Mutations in a helical minibinder modelled against AhpD

The starting design was an 87-residue minibinder of four helices, modelled against the bacterial alkyl hydroperoxide reductase AhpD.

Target sequence: MINEAKKALANPDPVIEDARAAASLMGMNNVYYRFRHMIGKESYSTKRPGLRMNRLAQVLTNKVDFELVCLAVSAINGCEMCVQSHEKVVIEGGLSEDQVHDAVRIAAVIHAAAVGLES

Starting design: SKRDLRKLARVIRAKLPALIVAASRKSNSEEFSSDVDDLEDELLDVVITKGGGDEETVKEVLEAMATFLKPYNPELAEAIEKLIEEL

A model of the two together, with the target as the first chain:
């Protein structure tokens, strides 16, 4: 069952591969930047993260679409700094606020469904 | 099993928000926003009224997602439909 779910969703479509990369990278980046915000010490803001966060430069499809997915995942994970940064990129890349809003609505609804299914 | 269904729900939480946002990105229409409204109504009705994860509830959630995706990414919608058949 779970292996079949992974198999069905493991389509080598570049859109799907970029979405998986975004989810994984935001899993890491959202931890780090929530930390940076929560700790509130200037000495941490001058450190290089030392993490391979720059996957964004090598996306398979296009940067704006990738950043929108990152925005949606960052909203789920609650990283204020990340959401603000990704929103800026997608707006400058030509998306509307309505498109951002709809992406976050989709993420929110799917998250709610998953929570409900987990009993 | 209930254990398998919980694992699937966790995969949905971890993976599907990103996948569905990515798969539906190509649309920029008022019809898209209306389709998101319909997805919300369908998903929330199912999980609120049924609550716990059982096989039928999981299938209904996945069917709603596939239905939403069909006009935007039929390949992913079909993959989800095949997953439903495996349940």

The binder's first three helices gathered around a largely nonpolar helical stretch of the target, from Ile106 to Leu117, and its fourth lay near the target's N-terminus. Binder Arg13, Arg25 and Asp37 formed salt bridges with target Glu118, Asp65 and Arg105, respectively.

All structures and changes in binding described here were computed from predicted interfaces, and none was measured. Each step mutated the binder and was compared with the incumbent, the best design up to that point.

The first step placed arginine at Ala18 and asparagine at Ser33, and the variant underperformed the starting design in silico by a wide margin. Ala18 had rested against target Ala19, and Ser33 had hydrogen-bonded to target Asp102. The variant could not be placed reliably, so crowding by the long arginine and disturbance of the hydrogen bond were only possible explanations.

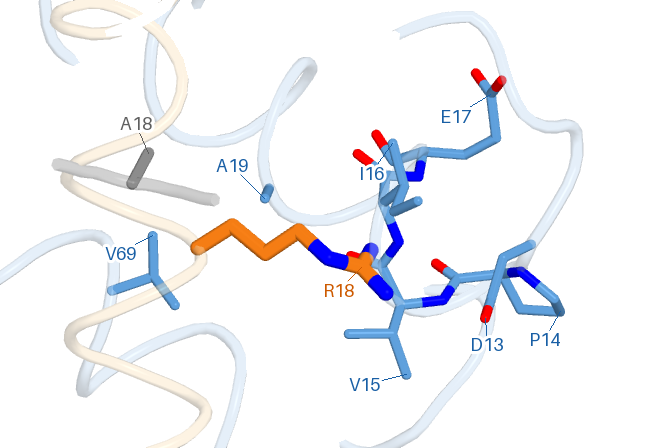
Arginine in place of Ala18, overlaid on the earlier pose near target Val15, Ile16 and Ala19, with the old side chain gray, the new one orange and target residues blue. Dashes in these pictures mark polar contacts in a single prediction; some don't hold up in repeat predictions, and the text doesn't count them.

With leucine in place of Ala9 and alanine in place of Pro17, the second variant underperformed. Leu9 of the binder kept target Leu117 but lost Glu118. Pro17 had fitted against target Ile76, Ala107 and Ile110, whereas alanine met Ala19 and Val69 instead. Binder Ile20 also left target Ile110, suggesting that helix 1 had slipped from its nonpolar seat.

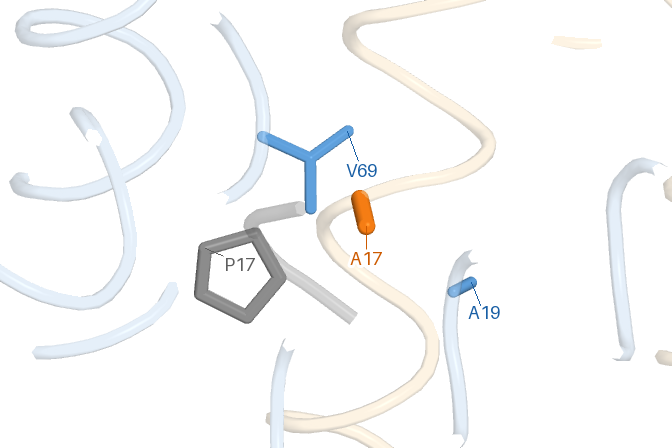
Alanine in place of Pro17 beside target Ala19 and Val69, with the old binder overlaid on the new pose.

Glutamate in place of Arg6, with phenylalanine in place of Met65, underperformed heavily. Position 6 only grazed target Glu118 before and after, though it now carried the same charge. Phenylalanine retained methionine's contact with target Ile110, but binder Pro17 lost target Ile76 and Ala107. The rigid ring may have displaced helix 1.

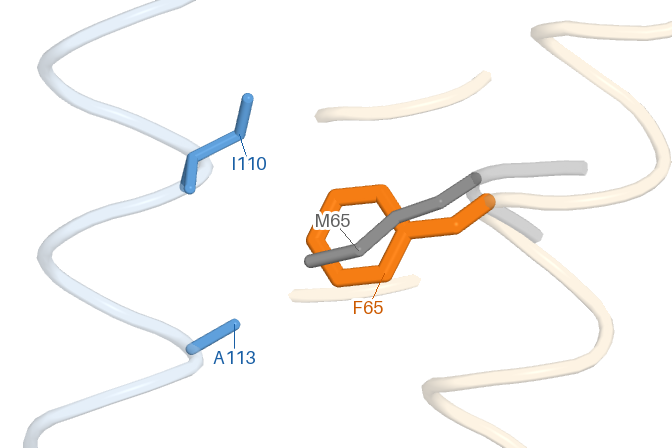
Phenylalanine in place of Met65, with target Ile110 and Ala113.

The fourth step, leucine in place of Ile12 and phenylalanine in place of Leu76, also fell far short in silico. Phe76 engaged target Leu9 and Ile16 more fully than leucine had. Position 12, however, gave up target Ala114, and binder Arg13 and Thr57 lost target His111 and Leu117. The added contact apparently did not offset these losses.

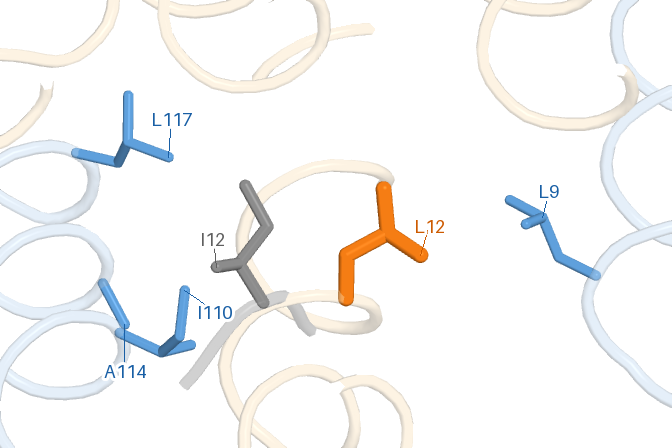
Leucine in place of Ile12, near target Leu9, Ile110, Ala114 and Leu117.

Alanine in place of Pro17 returned alongside serine in place of Arg25, and the pair underperformed. Alanine again traded the proline's partners for target Ala19 and Val69. The short, neutral serine lost arginine's salt bridge to target Asp65 and its contact with Leu95, and the binder shifted on the target. Either mutation could have removed an anchor.

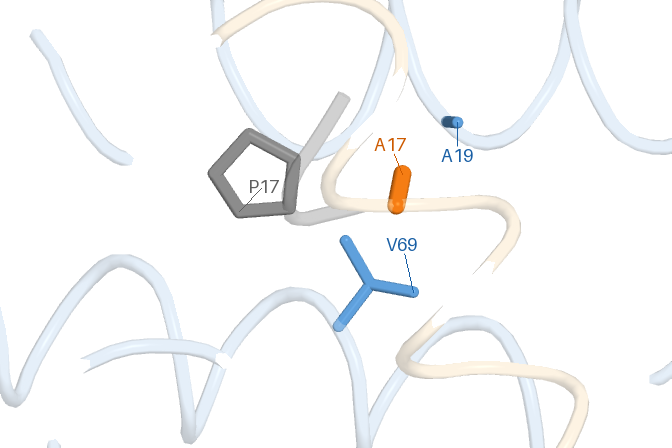
Alanine in place of Pro17 near target Ala19 and Val69, with the old binder superimposed on the new pose.

Threonine in place of Ile12 and proline in place of Ala18 underperformed by a large margin. The smaller, more polar threonine touched target Leu117 rather than Ala114, and Pro18 lost the contact with target Ala19. Proline lacks a backbone amide hydrogen, and a second one directly after Pro17 may have distorted helix 1.

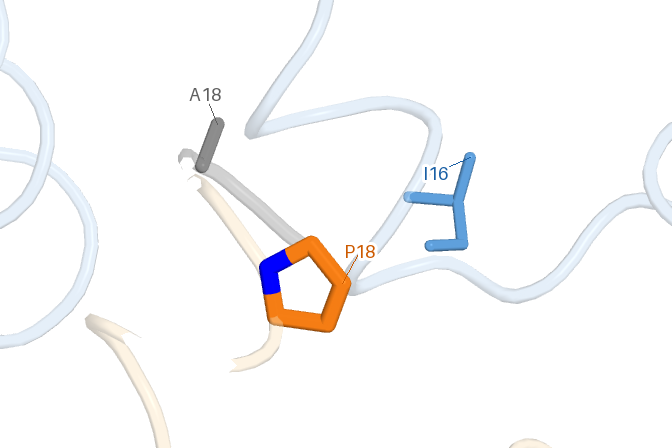
Proline in place of Ala18 near target Ile16, with the old binder laid over the new pose.

The seventh step introduced alanine in place of Leu16 and methionine in place of Phe68, and greatly underperformed. Leu16 had lain against target Leu9, and Phe68 against target Ile106. No dependable pose emerged for the variant. Both mutations reduced nonpolar bulk, which could have weakened the interface or the binder's own core.

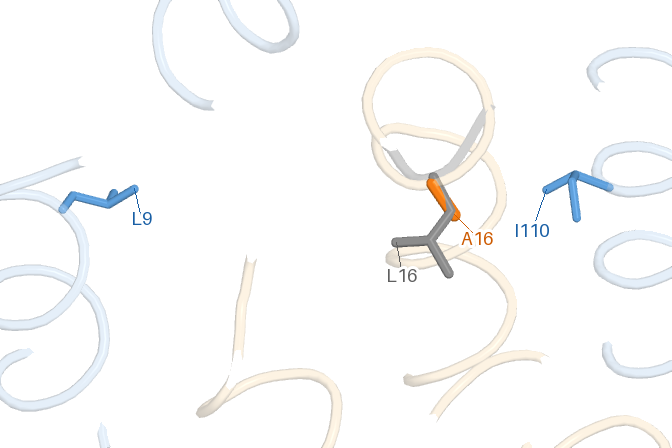
Alanine in place of Leu16, with target Leu9 and Ile110.

A variant with valine in place of Ala18 and methionine in place of Ile20 underperformed in silico. Valine still met target Ala19, but methionine kept only target Ile106, dropping isoleucine's contact with Ile110. Binder Pro17 also parted from target Ile76 and Ala107. This stretch of helix 1 seemed sensitive to shape even when its chemistry stayed nonpolar.

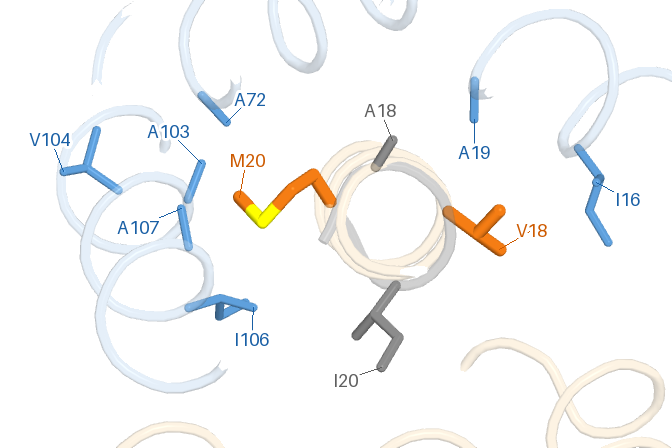
Valine in place of Ala18 and methionine in place of Ile20 near target Ala19, Ala103, Ile106 and Ala107, with the old binder overlaid on the new pose.

Phenylalanine in place of Ile12, combined with alanine in place of Val47, underperformed severely. The ring met target Leu117 instead of Ala114, and the shortened residue 47 no longer reached target Ala113. Larger, smaller and isomeric replacements for Ile12 had now all lost target Ala114, pointing to a fit specific to isoleucine, although each came with a second mutation.

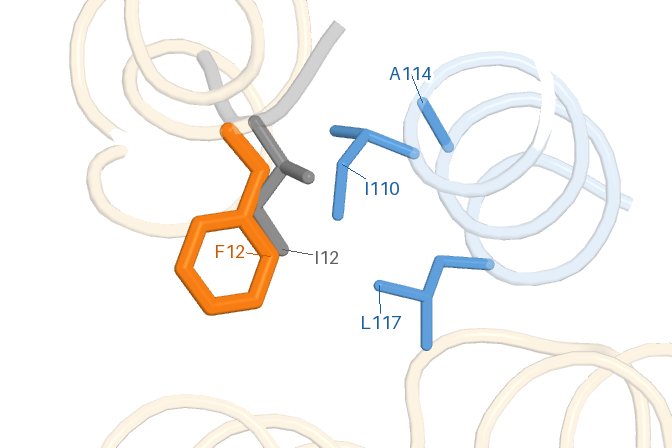
Phenylalanine in place of Ile12, with target Ile110, Ala114 and Leu117.

The tenth step, valine in place of Ala22 and asparagine in place of Leu83, underperformed the incumbent, still the starting design. Ala22 had lightly brushed target Val15, Ala19 and Val69, and valine made no lasting contact. The polar asparagine lost leucine's hold on target Ala5. The pose moved, and binder Arg13 and Pro17 lost target His111 and Ile76, a plausible source of the decline.

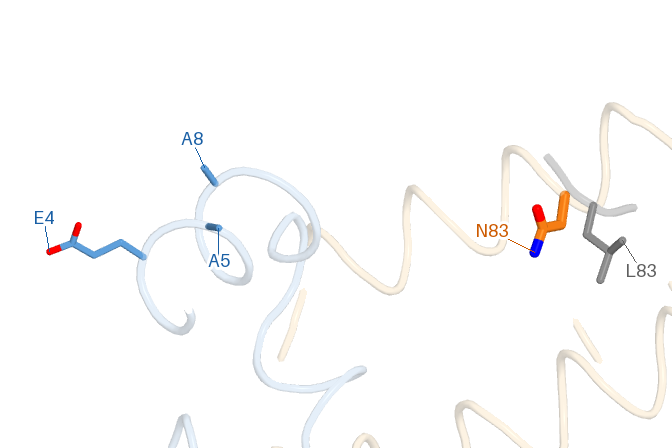
Asparagine in place of Leu83, near target Glu4, Ala5 and Ala8.

Aspartate in place of Asn28 and asparagine in place of Glu75 outperformed the starting design in silico, and both mutations were carried forward. Asn28 had touched target Gln99, and Glu75 had sat close to the like-charged target Asp13. Neither new residue held a steady contact. Relief of repulsion was a reasonable explanation, but the two mutations were not tested separately.

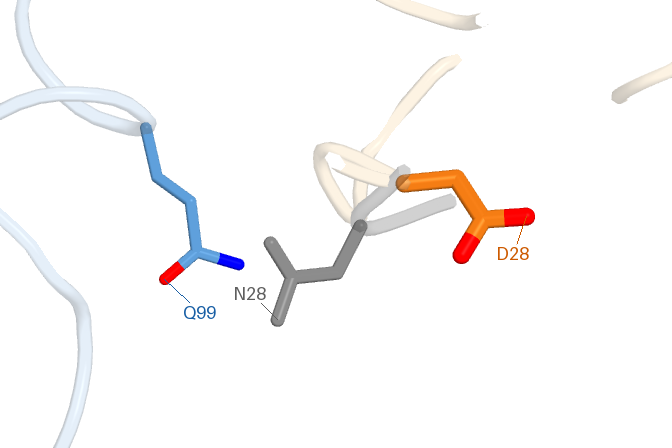
Aspartate in place of Asn28, with target Gln99.

Against this new incumbent, phenylalanine in place of Ala22 and tyrosine in place of Val47 underperformed by a wide margin. Ala22 had only skimmed the target, whereas Val47 had fitted against target Ala113 and Gly116. The variant's placement was uncertain. An aromatic ring may have been too bulky at either site, particularly opposite such small target residues.

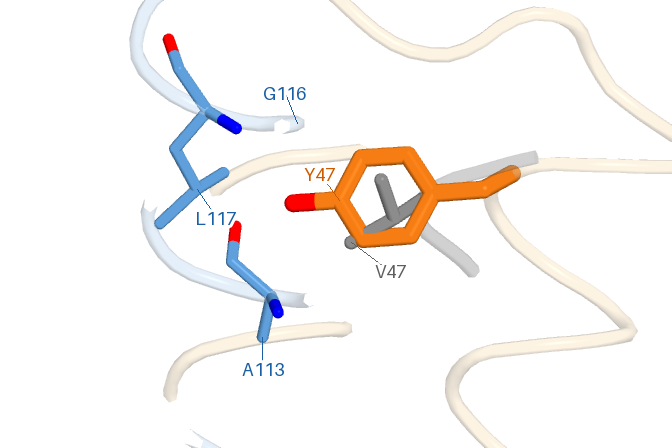
Tyrosine in place of Val47, overlaid on the earlier pose beside target Ala113, Gly116 and Leu117.

Step thirteen used arginine in place of Leu39 and leucine in place of Glu40, and underperformed heavily. Glu40 had lain against target Val109, with Leu39 at the edge of the same residue. No trustworthy pose was obtained. In chemical terms, the pair put a charge near a nonpolar patch and removed an acid near target Arg105, either of which could be unfavorable.

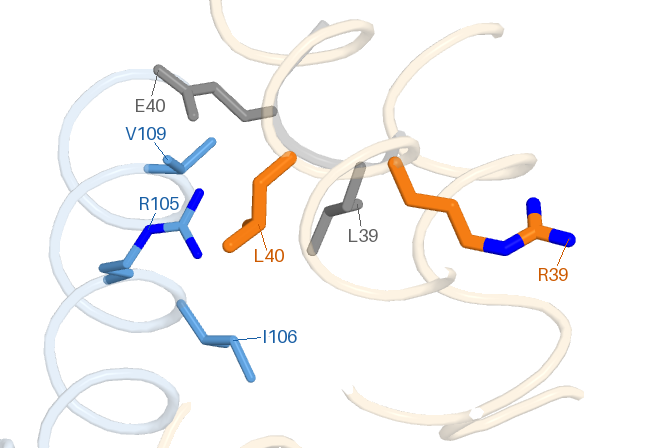
Arginine in place of Leu39 and leucine in place of Glu40, with target Arg105, Ile106 and Val109.

Leucine in place of Ala79, together with asparagine in place of Glu86, outperformed in silico and gave the next incumbent. Leu79 made slight contact with target Ile16, where alanine had made none. Glu86 had been close to target Glu4, and the neutral asparagine removed that pairing of negative charges. As with Glu75, reduced repulsion may have helped, as may the added nonpolar bulk.

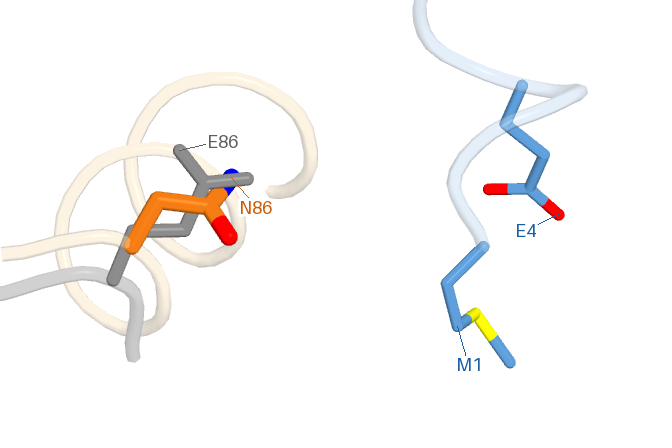
Asparagine in place of Glu86, near target Met1 and Glu4.

With tyrosine in place of Arg25 and aspartate in place of Glu40, the design greatly underperformed. Tyrosine kept target Leu95 and added Leu68, but offered target Asp65 a hydrogen bond instead of a salt bridge. Aspartate preserved the contact with target Val109. Both serine and tyrosine had now accompanied a decline, consistent with a preference for positive charge at position 25, though the shorter acid at 40 may have contributed.

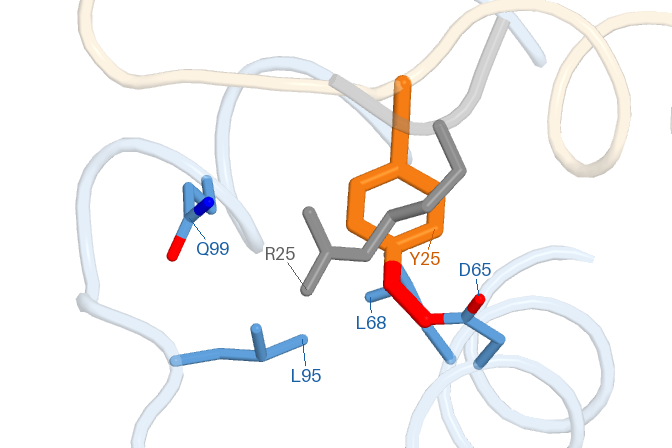
Tyrosine in place of Arg25, with target Asp65, Leu68, Leu95 and Gln99.

Asparagine in place of Lys26 and leucine in place of Val36 likewise underperformed by a large margin. Position 26 had no stable target contact in either form. Leucine added target Asp102 to valine's partners, Arg105 and Ile106, but binder Ser33 lost its hydrogen bond to that aspartate. Binder Gly53 also lost a backbone hydrogen bond to target Leu117, and Lys15 approached the like-charged target Arg20. The larger residue may have nudged helix 2, at a cost that a regained salt bridge from Glu40 to target Arg105 did not cover.

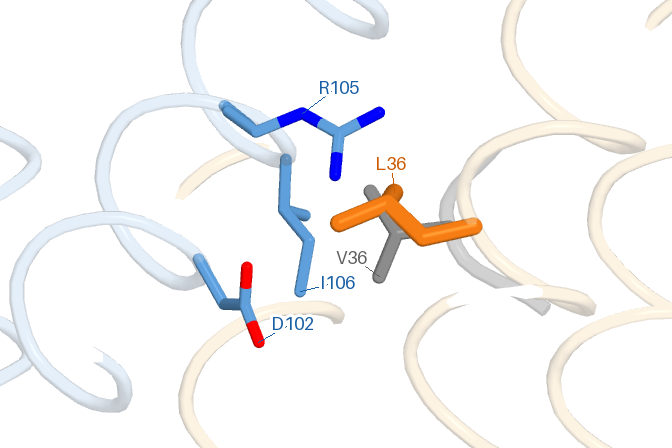
Leucine in place of Val36, with target Asp102, Arg105 and Ile106.

The seventeenth step, leucine in place of Ala22 and phenylalanine in place of Leu44, fell far below the incumbent in silico. The faint original contacts disappeared, including that of Leu44 with target Ala112, and neither new side chain settled on the target. Binder Ile12, Arg13 and Pro17 lost target Ala114, His111 and Ile76, respectively, suggesting that the added bulk unseated helix 1.

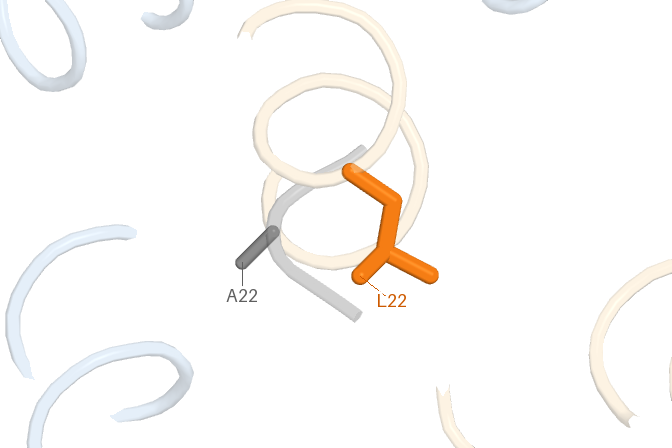
Leucine in place of Ala22, with the old binder overlaid on the new pose and no target residue near enough to be drawn.

Methionine in place of Ala22 and glycine in place of Ser27 outperformed the incumbent, and both were retained. Methionine lay against target Val15, Asp18, Asp65, Phe66 and Val69, while glycine gave up only a faint contact with target Gln99. Binder Arg25 gained target Leu68, and Glu40 formed its salt bridge with target Arg105. A flexible, unbranched chain may enter this recess where valine, leucine and phenylalanine had not been seen to, although glycine could also have helped by relaxing the loop.

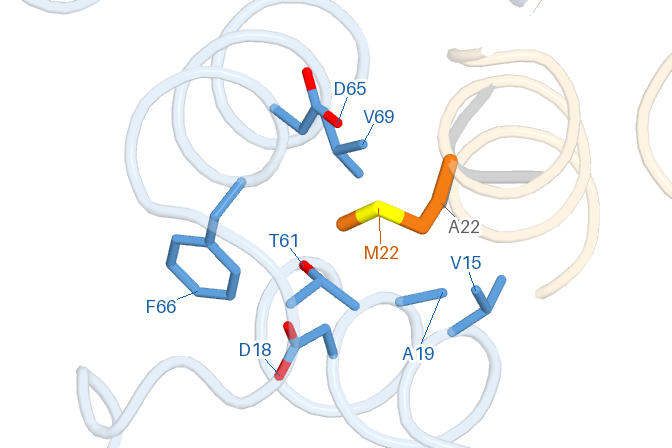
Methionine in place of Ala22, among target Val15, Asp18, Asp65, Phe66 and Val69.

Arginine in place of Leu5, with tyrosine in place of Val21, underperformed severely. Leu5 had no persistent target contact, whereas Val21 had nestled among target Val69, Ala103 and Ile106. The variant could not be positioned with confidence. Tyrosine was probably too large for that space, but an effect of arginine on the binder's fold could not be excluded.

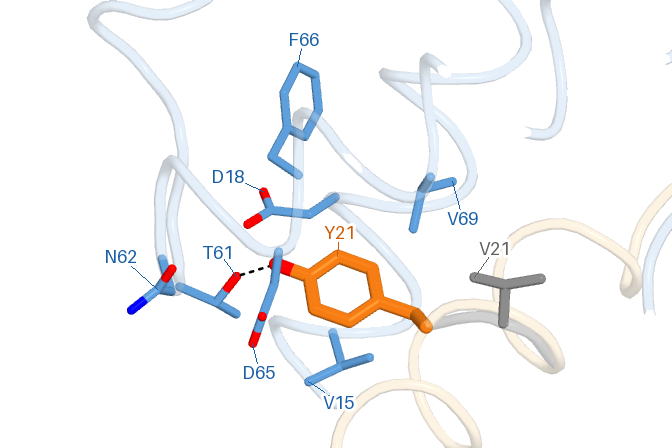
Tyrosine in place of Val21, near target Val15, Asp18, Asp65, Phe66 and Val69.

The best design overall came from step eighteen and carried Met22, Gly27, Asp28, Asn75, Leu79 and Asn86. It outperformed the starting design in silico by a wide margin, and its interface was predicted with confidence.

Final design: SKRDLRKLARVIRAKLPALIVMASRKGDSEEFSSDVDDLEDELLDVVITKGGGDEETVKEVLEAMATFLKPYNPNLAELIEKLIENL

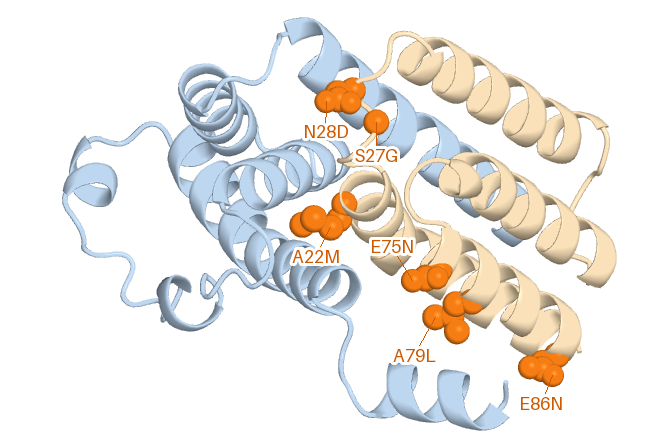
The final complex, with the target pale blue, the binder pale orange and side chains that differ from the start shown as orange spheres.

Because mutations came in pairs, preferences at single positions remain inferences. The predictions favored closely fitted nonpolar residues on helix 1: proline at 17 against target Ile76, Ala107 and Ile110, alanine at 18 against Ala19, isoleucine at 20 against Ile106 and Ile110, valine at 21 against Val69 and Ala103, and methionine at 22 reaching Val15 and Phe66. Isoleucine was also preferred at 12, although its contact with target Ala114 was not evident in the final model. Binder Val36, Leu39, Val47, Met65 and Phe68 helped cover the target helix from Ile106 to Ala113.

Around this nonpolar center, the predictions favored complementary polar groups: binder Arg13 for target Glu118, Arg25 for Asp65, Asp37 and Glu40 for Arg105, and Ser33 for Asp102. They favored neutral residues on helix 4 opposite target Glu4 and Asp13. They argued against acids at those sites, against aromatic rings at the snug positions 12, 21, 47 and 65, and against extra contacts gained at the expense of the seating of helix 1.